Variants of an antibody Fv against the UPF0248 protein ENV36_06610

Our target was the UPF0248 protein ENV36_06610, from a Candidatus Bathyarchaeota archaeon.

Target sequence: MYLLKVKCFDFKMHPLKNILNKLFWGGKEKPEDYKIVYIHRGAPGNLKSLNASCITKIGKSWFSFKDNEEEKIIPFHRVTLIVNLKTGEYLWRKL

Starting Fv, numbered sequentially along each chain: VH: QVQLQQWGAGLLKPSETLSLTCAVYGGSFSGYYYSWIRQPPGKGLEWIGEIKDSGSTNYNPSLKSRVTMSVDTSKNQFSLKVSSVTAADTAVYFCARDLPPGLEPKVWGKGTTVTVSS VL: QSVLTQPPSASGTPGQRVSISCSGSSSAIVLDLVWWYQQLPGTAPKLLIFHANRRPSGVPDRFSGSKSGTSASLAISGLRSEDEADYYCAALGAGLKTIVFGTGTKVTVL

Modelled complex:
């Protein structure tokens, strides 16, 4: 069992999990108003985007979305930014 | 209305360290990105870097080895240092809140002229 | 680092339409992560367009933005003498962690 080297951070919620939960369950936000940009090797510039309303599940360090009947998973470490399409404001930027 | 006031030494000798400070008035400091931008005489704008109120930074790769930015949240201030200056660092230096822009009002300082003498 | 190339100058007579291109190898333009400034002599830049084609409150509708692929464009219709200024595009750069300004365009009203 290799869990003997688990760091203190494994029980903490990733910042993106909090942000995505707020978009869906905070009561004031509409997921369709948000664009999520993520790293995707092979795409132009190695970046792709999706509308947050396409998200089907939010895990500890990933989210899933449906693309043409196919379930796909994006790890949080590949997300580069989240932007509000109505206001143009940047909800989150990876620094 | 949010305003940015900037100050610092305007005349430097080669090899000295440029040091500028920008203060936020009339609005919240927390939750924003803060940038420094410079413009040499008669030339275009060059982004130097950005800092979030947490202290996290991104720098222009061409300047990164000489640039340090910092925040002082107790004073609603952020600062720029550029080490080992030369005549190429002569420019007007602007501070700004919230690049890249959205619908919220975006604010630039009035600029500080920095001259590096020979 | 990425370069956003603009023509060094553009000109027109009052009432004409002037267009300024902004191009580079930036995926940010494809994603609408590009904006435009007007800079009058001796002043800080003023935002004209953000997210490729949106105008903030107070910017006249004769200023418009567009994009096609990795190229963005600013258009000034109904050119006026007060439009004589320098114009810069800007976009998110490498990894969407940096900001890159265009090379700048001086607009002259003949």
């Amino acid at each position: 069992m290799y869990l003997l080297k688990v760091k203190c951070f494994d029980f903490k919620m990733h910042p993106l999990k909090n942000i995505l939960n707020k978009l869906f369950w905070g009561g004031k936000e509409k997921p369709e108003d948000y664009k999520i940009v993520y790293i995707h090797r092979g795409a132009p510039g190695n970046l792709k985007s999706l509308n947050a309303s396409c998200i089907t599940k939010i895990g500890k360090s990933w989210f899933s979305f449906k693309d043409n009947e196919e379930e796909k998973i994006i790890p949080f470490h590949r997300v580069t930014l989240i932007v509000n399409l109505k206001t143009g404001e940047y909800l989150w930027r990876k620094l | 209305q949010v305003q940015l006031q900037q100050w610092g030494a305007g005349l430097l000798k080669p090899s000295e360290t440029l040091s500028l400070t920008c203060a936020v008035y009339g609005g919240s400091f927390s939750g924003y990105y803060y940038s420094w931008i410079r413009q040499p005489p008669g030339k275009g704008l060059e982004w130097i870097g950005e800092i979030k109120d947490s202290g996290s930074t991104n720098y222009n790769p061409s300047l990164k080895s000489r640039v340090t930015m910092s925040v002082d949240t107790s004073k609603n201030q952020f600062s720029l240092k550029v080490s080992s200056v030369t005549a190429a660092d002569t420019a007007v230096y602007f501070c700004a809140r919230d690049l890249p822009p959205g619908l919220e009002p975006k604010v630039w300082g009035k600029g500080t002229t920095v001259t590096v003498s020979s | 680092q990425s370069v956003l190339t603009q023509p060094p100058s553009a000109s027109g007579t009052p009432g004409q339409r002037v267009s300024i291109s902004c191009s580079g190898s930036s995926s940010a333009i494809v994603l609408d992560l590009v904006w435009w400034y007007q800079q009058l002599p001796g002043t800080a830049p003023k935002l004209l367009i953000f997210h490729a084609n949106r105008r903030p409150s107070g910017v006249p509708d004769r200023f418009s933005g567009s994009k096609s692929g990795t190229s963005a464009s600013l258009a000034i219709s109904g050119l006026r003498s007060e439009d004589e200024a320098d114009y810069y595009c800007a976009a998110l750069g490498a990894g969407l962690k940096t900001i890159v300004f265009g090379t700048g365009t001086k607009v002259t009203v003949l």

All the complexes here were computer models, and the binding outcomes were predicted from them rather than measured.

We begin with VH L99F, in CDR-H3. In this variant, predicted recognition of the target was far poorer. The leucine had made no stable contact with the target, yet with phenylalanine the Fv could not be placed reliably. The larger ring may have disturbed the loop as it then stood, but the contacts offered no explanation.

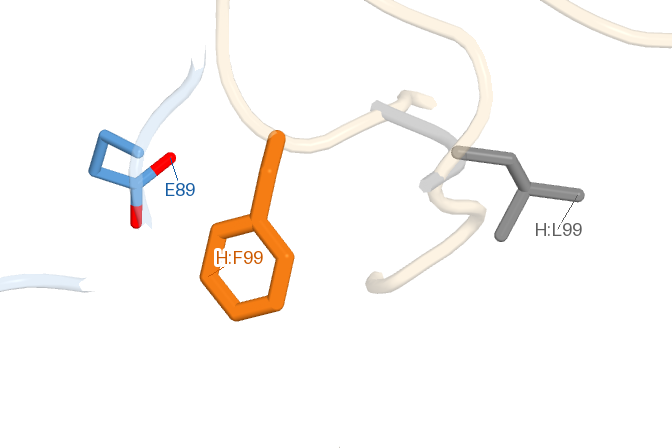
VH L99F is overlaid on the earlier pose near target E89, with the old side chain gray, the new one orange and target residues blue. Dashes in these pictures mark polar contacts in a single prediction; only those that persist from model to model count as bonds in the text.

Relative to the starting design, VH P100D+L103N+K106R made the modeled interaction much weaker. VH P100 had rested against target Y90 and R93, VH L103 had hydrogen-bonded through its backbone to target T87 and E89, and VH K106 had formed a salt bridge with that same E89. The variant had no dependable binding pose. Making two nonpolar CDR-H3 residues polar was a plausible cause, though no single mutation could be blamed.

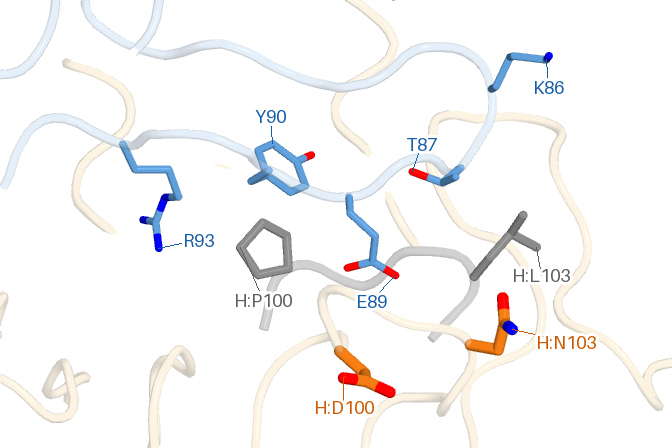
VH L103N and P100D are overlaid on the earlier pose beside target K86, T87, E89, Y90 and R93.

A word on VL K97N, in CDR-L3: predicted binding went up, and this became the best design so far. The lysine had lain against target K94, which the shorter, neutral asparagine only grazed. In this pose, the mutation may have relieved repulsion between neighboring positive charges.

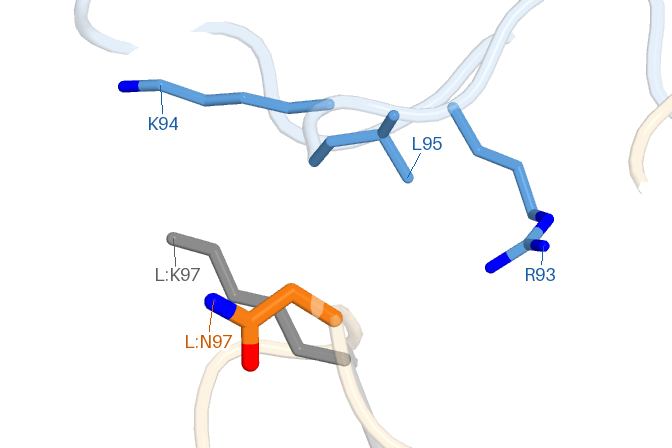
VL K97N is shown with target R93, K94 and L95.

With VH P101G + VL V30R+N97K installed, the Fv was predicted to be a better binder, and all three mutations were carried forward. The pose shifted. VH P101 had only brushed target G88 and Y90, whereas the more flexible glycine made a backbone hydrogen bond to target R93. VL V30 had lacked a stable partner, while the long arginine reached target P44, leaning on it and bonding to its backbone. The returning VL K97 now bonded to the backbone of target L95 instead of lying against K94, perhaps a kinder setting for its charge.

Elsewhere, VH L99 and P100 settled against target E89, and VH L103 against target R93, while VH Y33 lost its hold on target R93 and L95. With so much moving, the credit belonged to the combination.

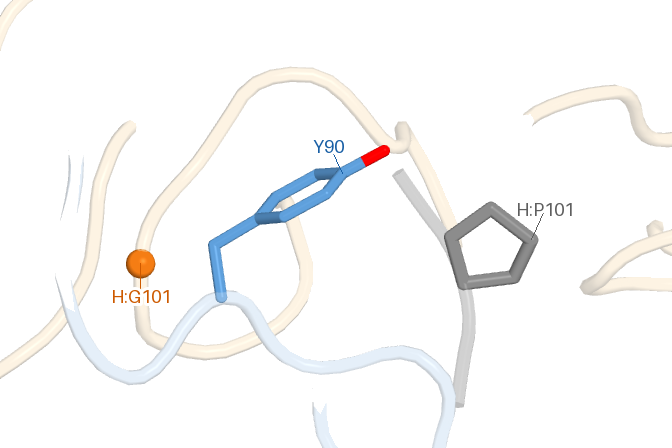
VH P101G is shown near target Y90, with the old binder overlaid on the new pose.

In the VH L99H+G101Y+G102D variant, computed recognition was far poorer. Beforehand, VH L99 had touched target E89, VH G101 had bonded to target R93, and VH G102 had skimmed target Y90 and R93. Afterward, no reliable pose emerged. Glycines allow turns that other residues resist, so replacing both may have cost CDR-H3 its shape.

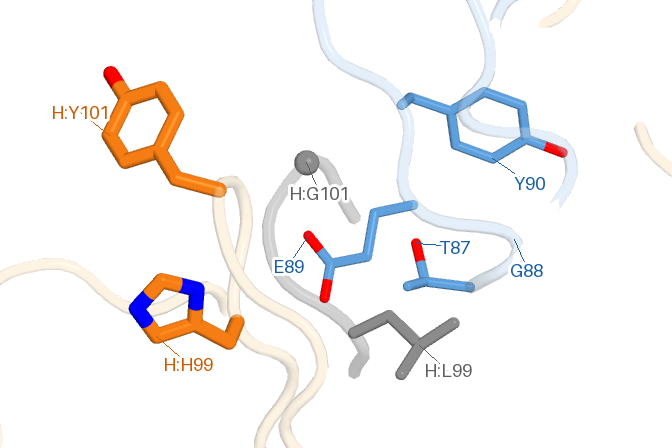
VH G101Y and L99H are overlaid on the earlier pose beside target T87, G88, E89 and Y90.

Relative to the best design so far, VH G102R + VL S27Y+L96Y made the predicted interaction much weaker. The arginine bonded to the backbone of target T87 and lay along G88 and E89. VL Y27 pressed on target P44, G45 and L47, which the serine had hardly reached, and VL Y96 kept target L47 but traded L81 for T80. Meanwhile, VH L99 and P100 left target E89, and VH G101 lost its bond to target R93. The bulkier residues seemed to gain contacts at the expense of existing ones.

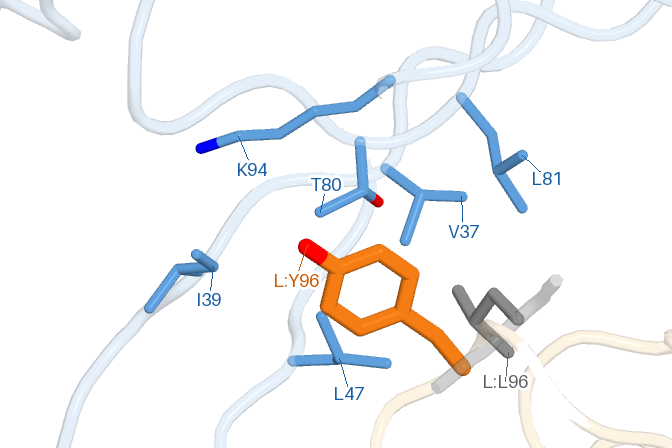
VL L96Y is shown among target V37, I39, L47, T80, L81 and K94.

As for VL S27I+R54I, predicted binding dropped sharply. Both isoleucines firmed up glancing contacts, VL I27 with target P44 and L47, and VL I54, in CDR-L2, with target L85. However, packing was lost between VH L99 and target E89, VL H51 and target L85, and VL L92 and target Y90. Those losses may have outweighed the added hydrophobic contact.

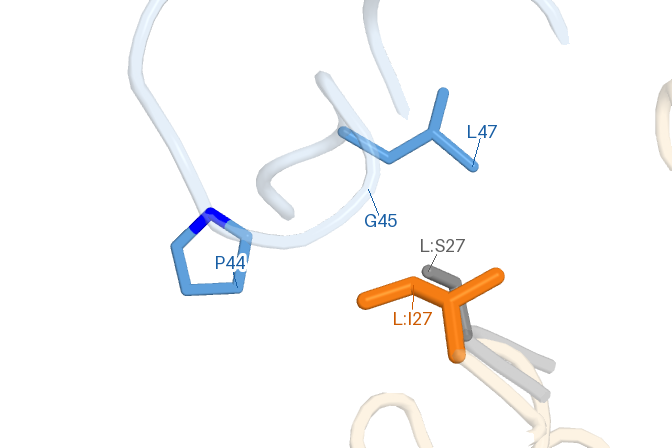
VL S27I is shown with target P44, G45 and L47.

With VH L99F installed again, now on the best design so far, the Fv was expected to be an inferior binder. The leucine had sat against target E89, but the ring only grazed T87 and E89, suggesting a poorer fit in this loop. VH P100 and E104 gained hydrogen bonds to target Y90, which evidently did not compensate.

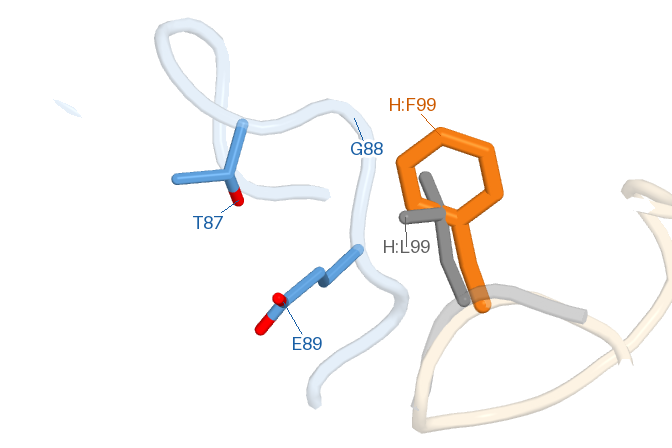
VH L99F is shown with target T87, G88 and E89.

In the VL S27G+R54L variant, modeled recognition was poorer. Glycine gave up the serine's light touch on target P44, G45 and L47, and leucine, like the arginine before it, scarcely reached target L85. VH E104 again gained a bond to target Y90. These small changes did not explain the decline.

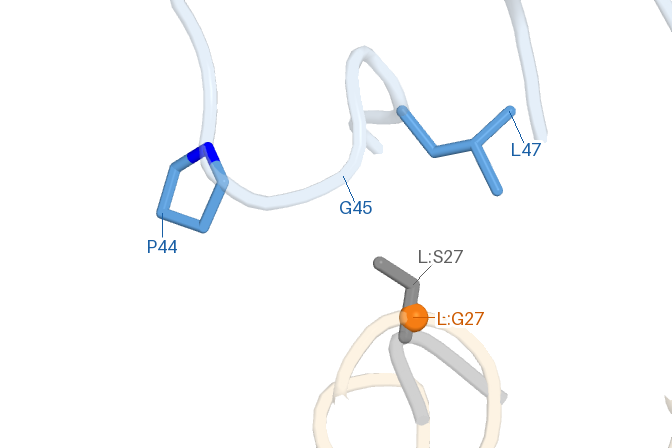
VL S27G is shown with target P44, G45 and L47.

Compared with the best design so far, VH E104G made the predicted interaction neither stronger nor weaker, and it was not kept. The glutamate had only brushed target G88, and glycine made no lasting contact. The rest of CDR-H3 exchanged some contacts with target E89 and R93 for backbone hydrogen bonds to Y90. The acidic side chain appeared dispensable here.

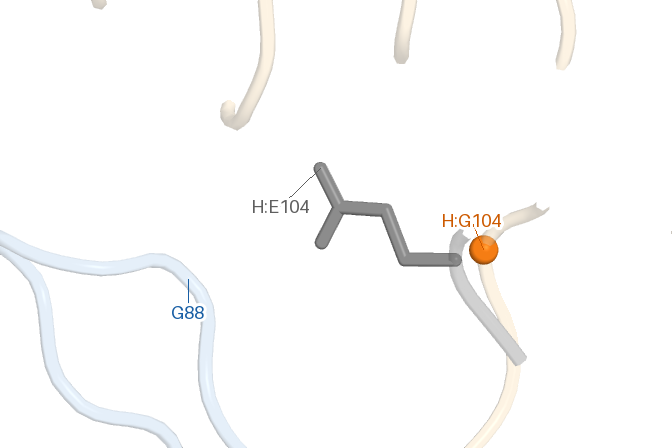
VH E104G is shown beside target G88.

A note on VL L96I: computed binding went down. Both isomers rested on the target's strand residues L47 and L81, but VL L92 came away from target Y90, and VL H51 moved from target L85 to G88. Isoleucine branches closer to the backbone, which may have altered how the light chain sat.

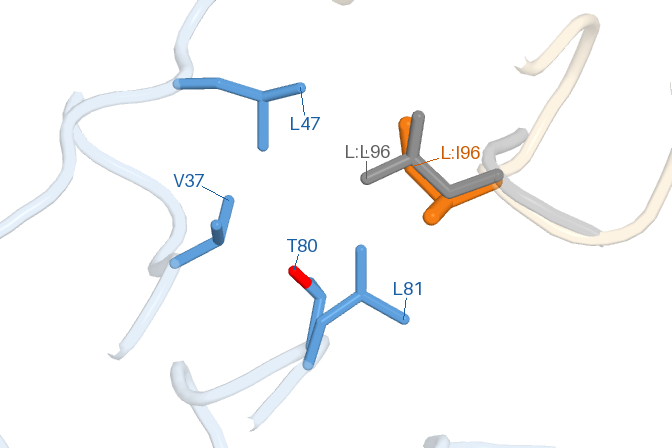
VL L96I is shown with target V37, L47, T80 and L81.

With VL L31I+R54F+L96T installed, the Fv was predicted to be an equivalent binder, so the set was left behind. VL I31 kept the backbone bond to target K35 and spread from L47 onto V37, K48 and S49. VL F54 sat more firmly on target L85, while the smaller VL T96 held target L47 but lost L81. CDR-H3 contacts also rearranged, and gains and losses may have canceled.

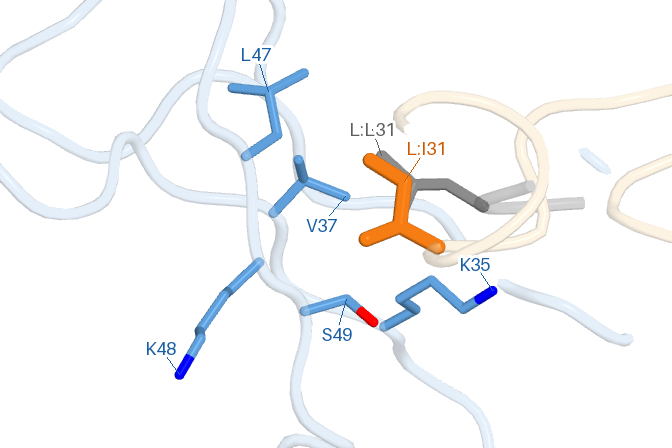
VL L31I is shown with target K35, V37, L47, K48 and S49.

In the VL D32E variant, predicted recognition was intact but no better, and the aspartate stayed. Either acid formed a salt bridge from CDR-L1 to target K35. The flexible lysine presumably accommodated the extra methylene group.

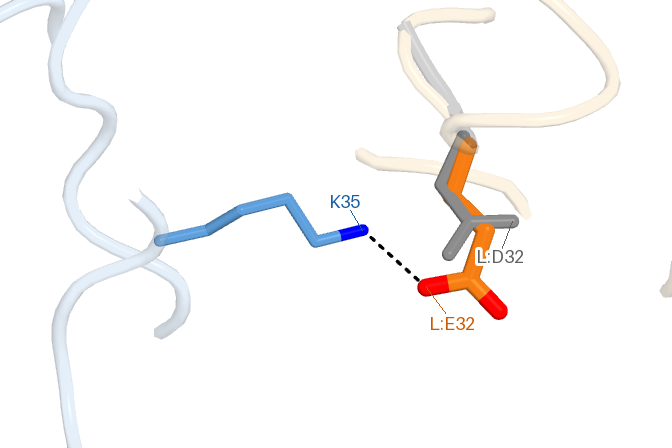
VL D32E is shown beside target K35.

Against the best design so far, VL R54P left the modeled interaction about as strong, and it was not adopted. The arginine's faint contact with target L85 disappeared, VL H51 moved from target V83 and L85 to G88, and VL L92 left target Y90. Similar losses had accompanied the decline with VL L96I, so they were probably not enough to explain that step.

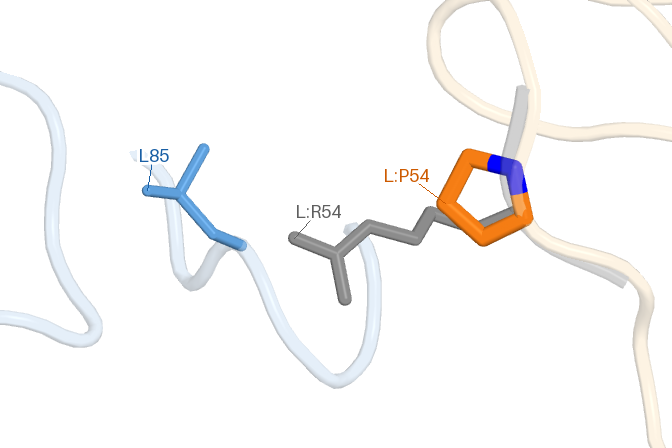
VL R54P is shown beside target L85.

Turning to VH E50W+G101Y + VL R30F, predicted binding fell steeply. The tryptophan, in CDR-H2, touched target L95 but gave up the glutamate's salt bridge to R93. VL F30 lost the arginine's grip on target P44 and found no replacement, while VH Y101 retained the backbone bond to target R93. Losing the charged anchors was a likely cause, although neither was tested alone.

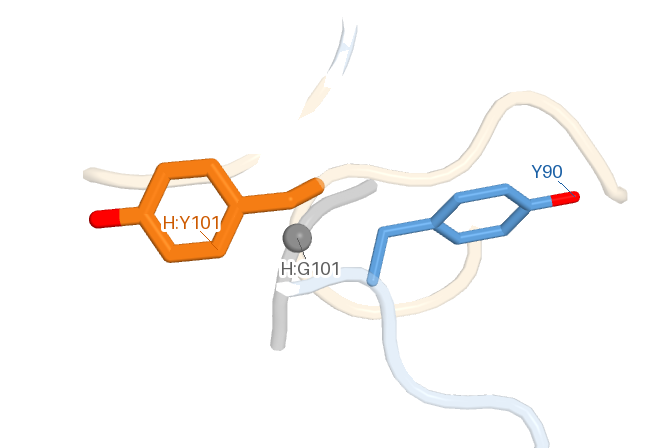
VH G101Y is shown beside target Y90.

With VH L99F+L103P installed, the Fv was predicted to be a superior binder, and both mutations were kept. VH F99 lay against target G88 instead of E89, and VH P103 added target Y90 to the leucine's contact with R93. VH Y33 regained target L95, though VH G101 lost its bond to target R93. VH P100 and E104 bonded to target Y90, but they had also done so with VH L99F alone, which had fared worse on this same background. The proline therefore made the difference alongside the phenylalanine, perhaps by shaping the loop. It was never tried by itself.

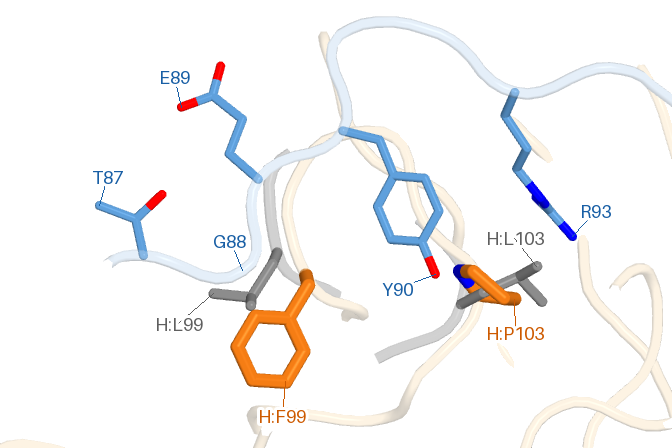
VH L99F+L103P is shown with target T87, G88, E89, Y90 and R93.

That step gave the best design of the series, carrying VH L99F+P101G+L103P + VL V30R. It had a confidently modeled interface and was predicted to bind far better than the starting Fv.

Final sequence: VH: QVQLQQWGAGLLKPSETLSLTCAVYGGSFSGYYYSWIRQPPGKGLEWIGEIKDSGSTNYNPSLKSRVTMSVDTSKNQFSLKVSSVTAADTAVYFCARDFPGGPEPKVWGKGTTVTVSS VL: QSVLTQPPSASGTPGQRVSISCSGSSSAIRLDLVWWYQQLPGTAPKLLIFHANRRPSGVPDRFSGSKSGTSASLAISGLRSEDEADYYCAALGAGLKTIVFGTGTKVTVL

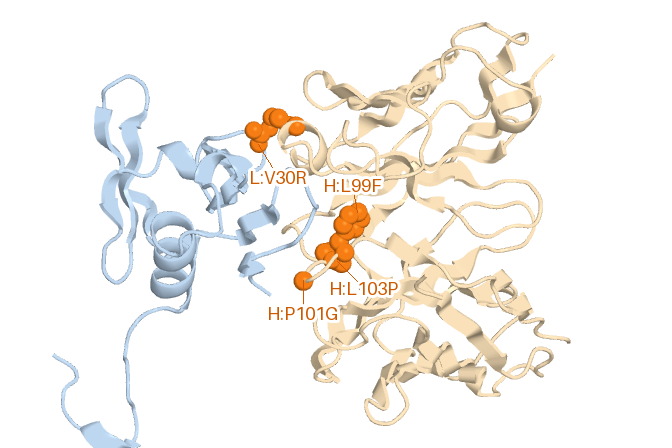
The whole final complex is shown with the target pale blue, the binder pale orange and side chains that differ from the start as orange spheres.

So what did this target want? Along target G88 to R93, the predictions favored a CDR-H3 with prolines at VH 100 and 103 and glycines at VH 101 and 102. Phenylalanine at VH 99 was favored only together with VH P103. The preferred models paired acids with the target's basic residues, VH E50 with R93 and VL D32 with K35, where glutamate served equally well. They placed aliphatic side chains at VL 31 and 96 against target V37, L47 and L81, with leucine preferred over isoleucine at VL 96. Long basic residues, VL R30 and K97, reached the target backbone at P44 and L95, although that lysine had been disfavored in the starting pose.

VH 104 tolerated glycine and VL 54 tolerated proline. The predictions went against combinations that filled the CDR-H3 glycine positions with bulky residues, made VH 100 and 103 polar, replaced VL S27, or exchanged charged anchors for aromatic rings.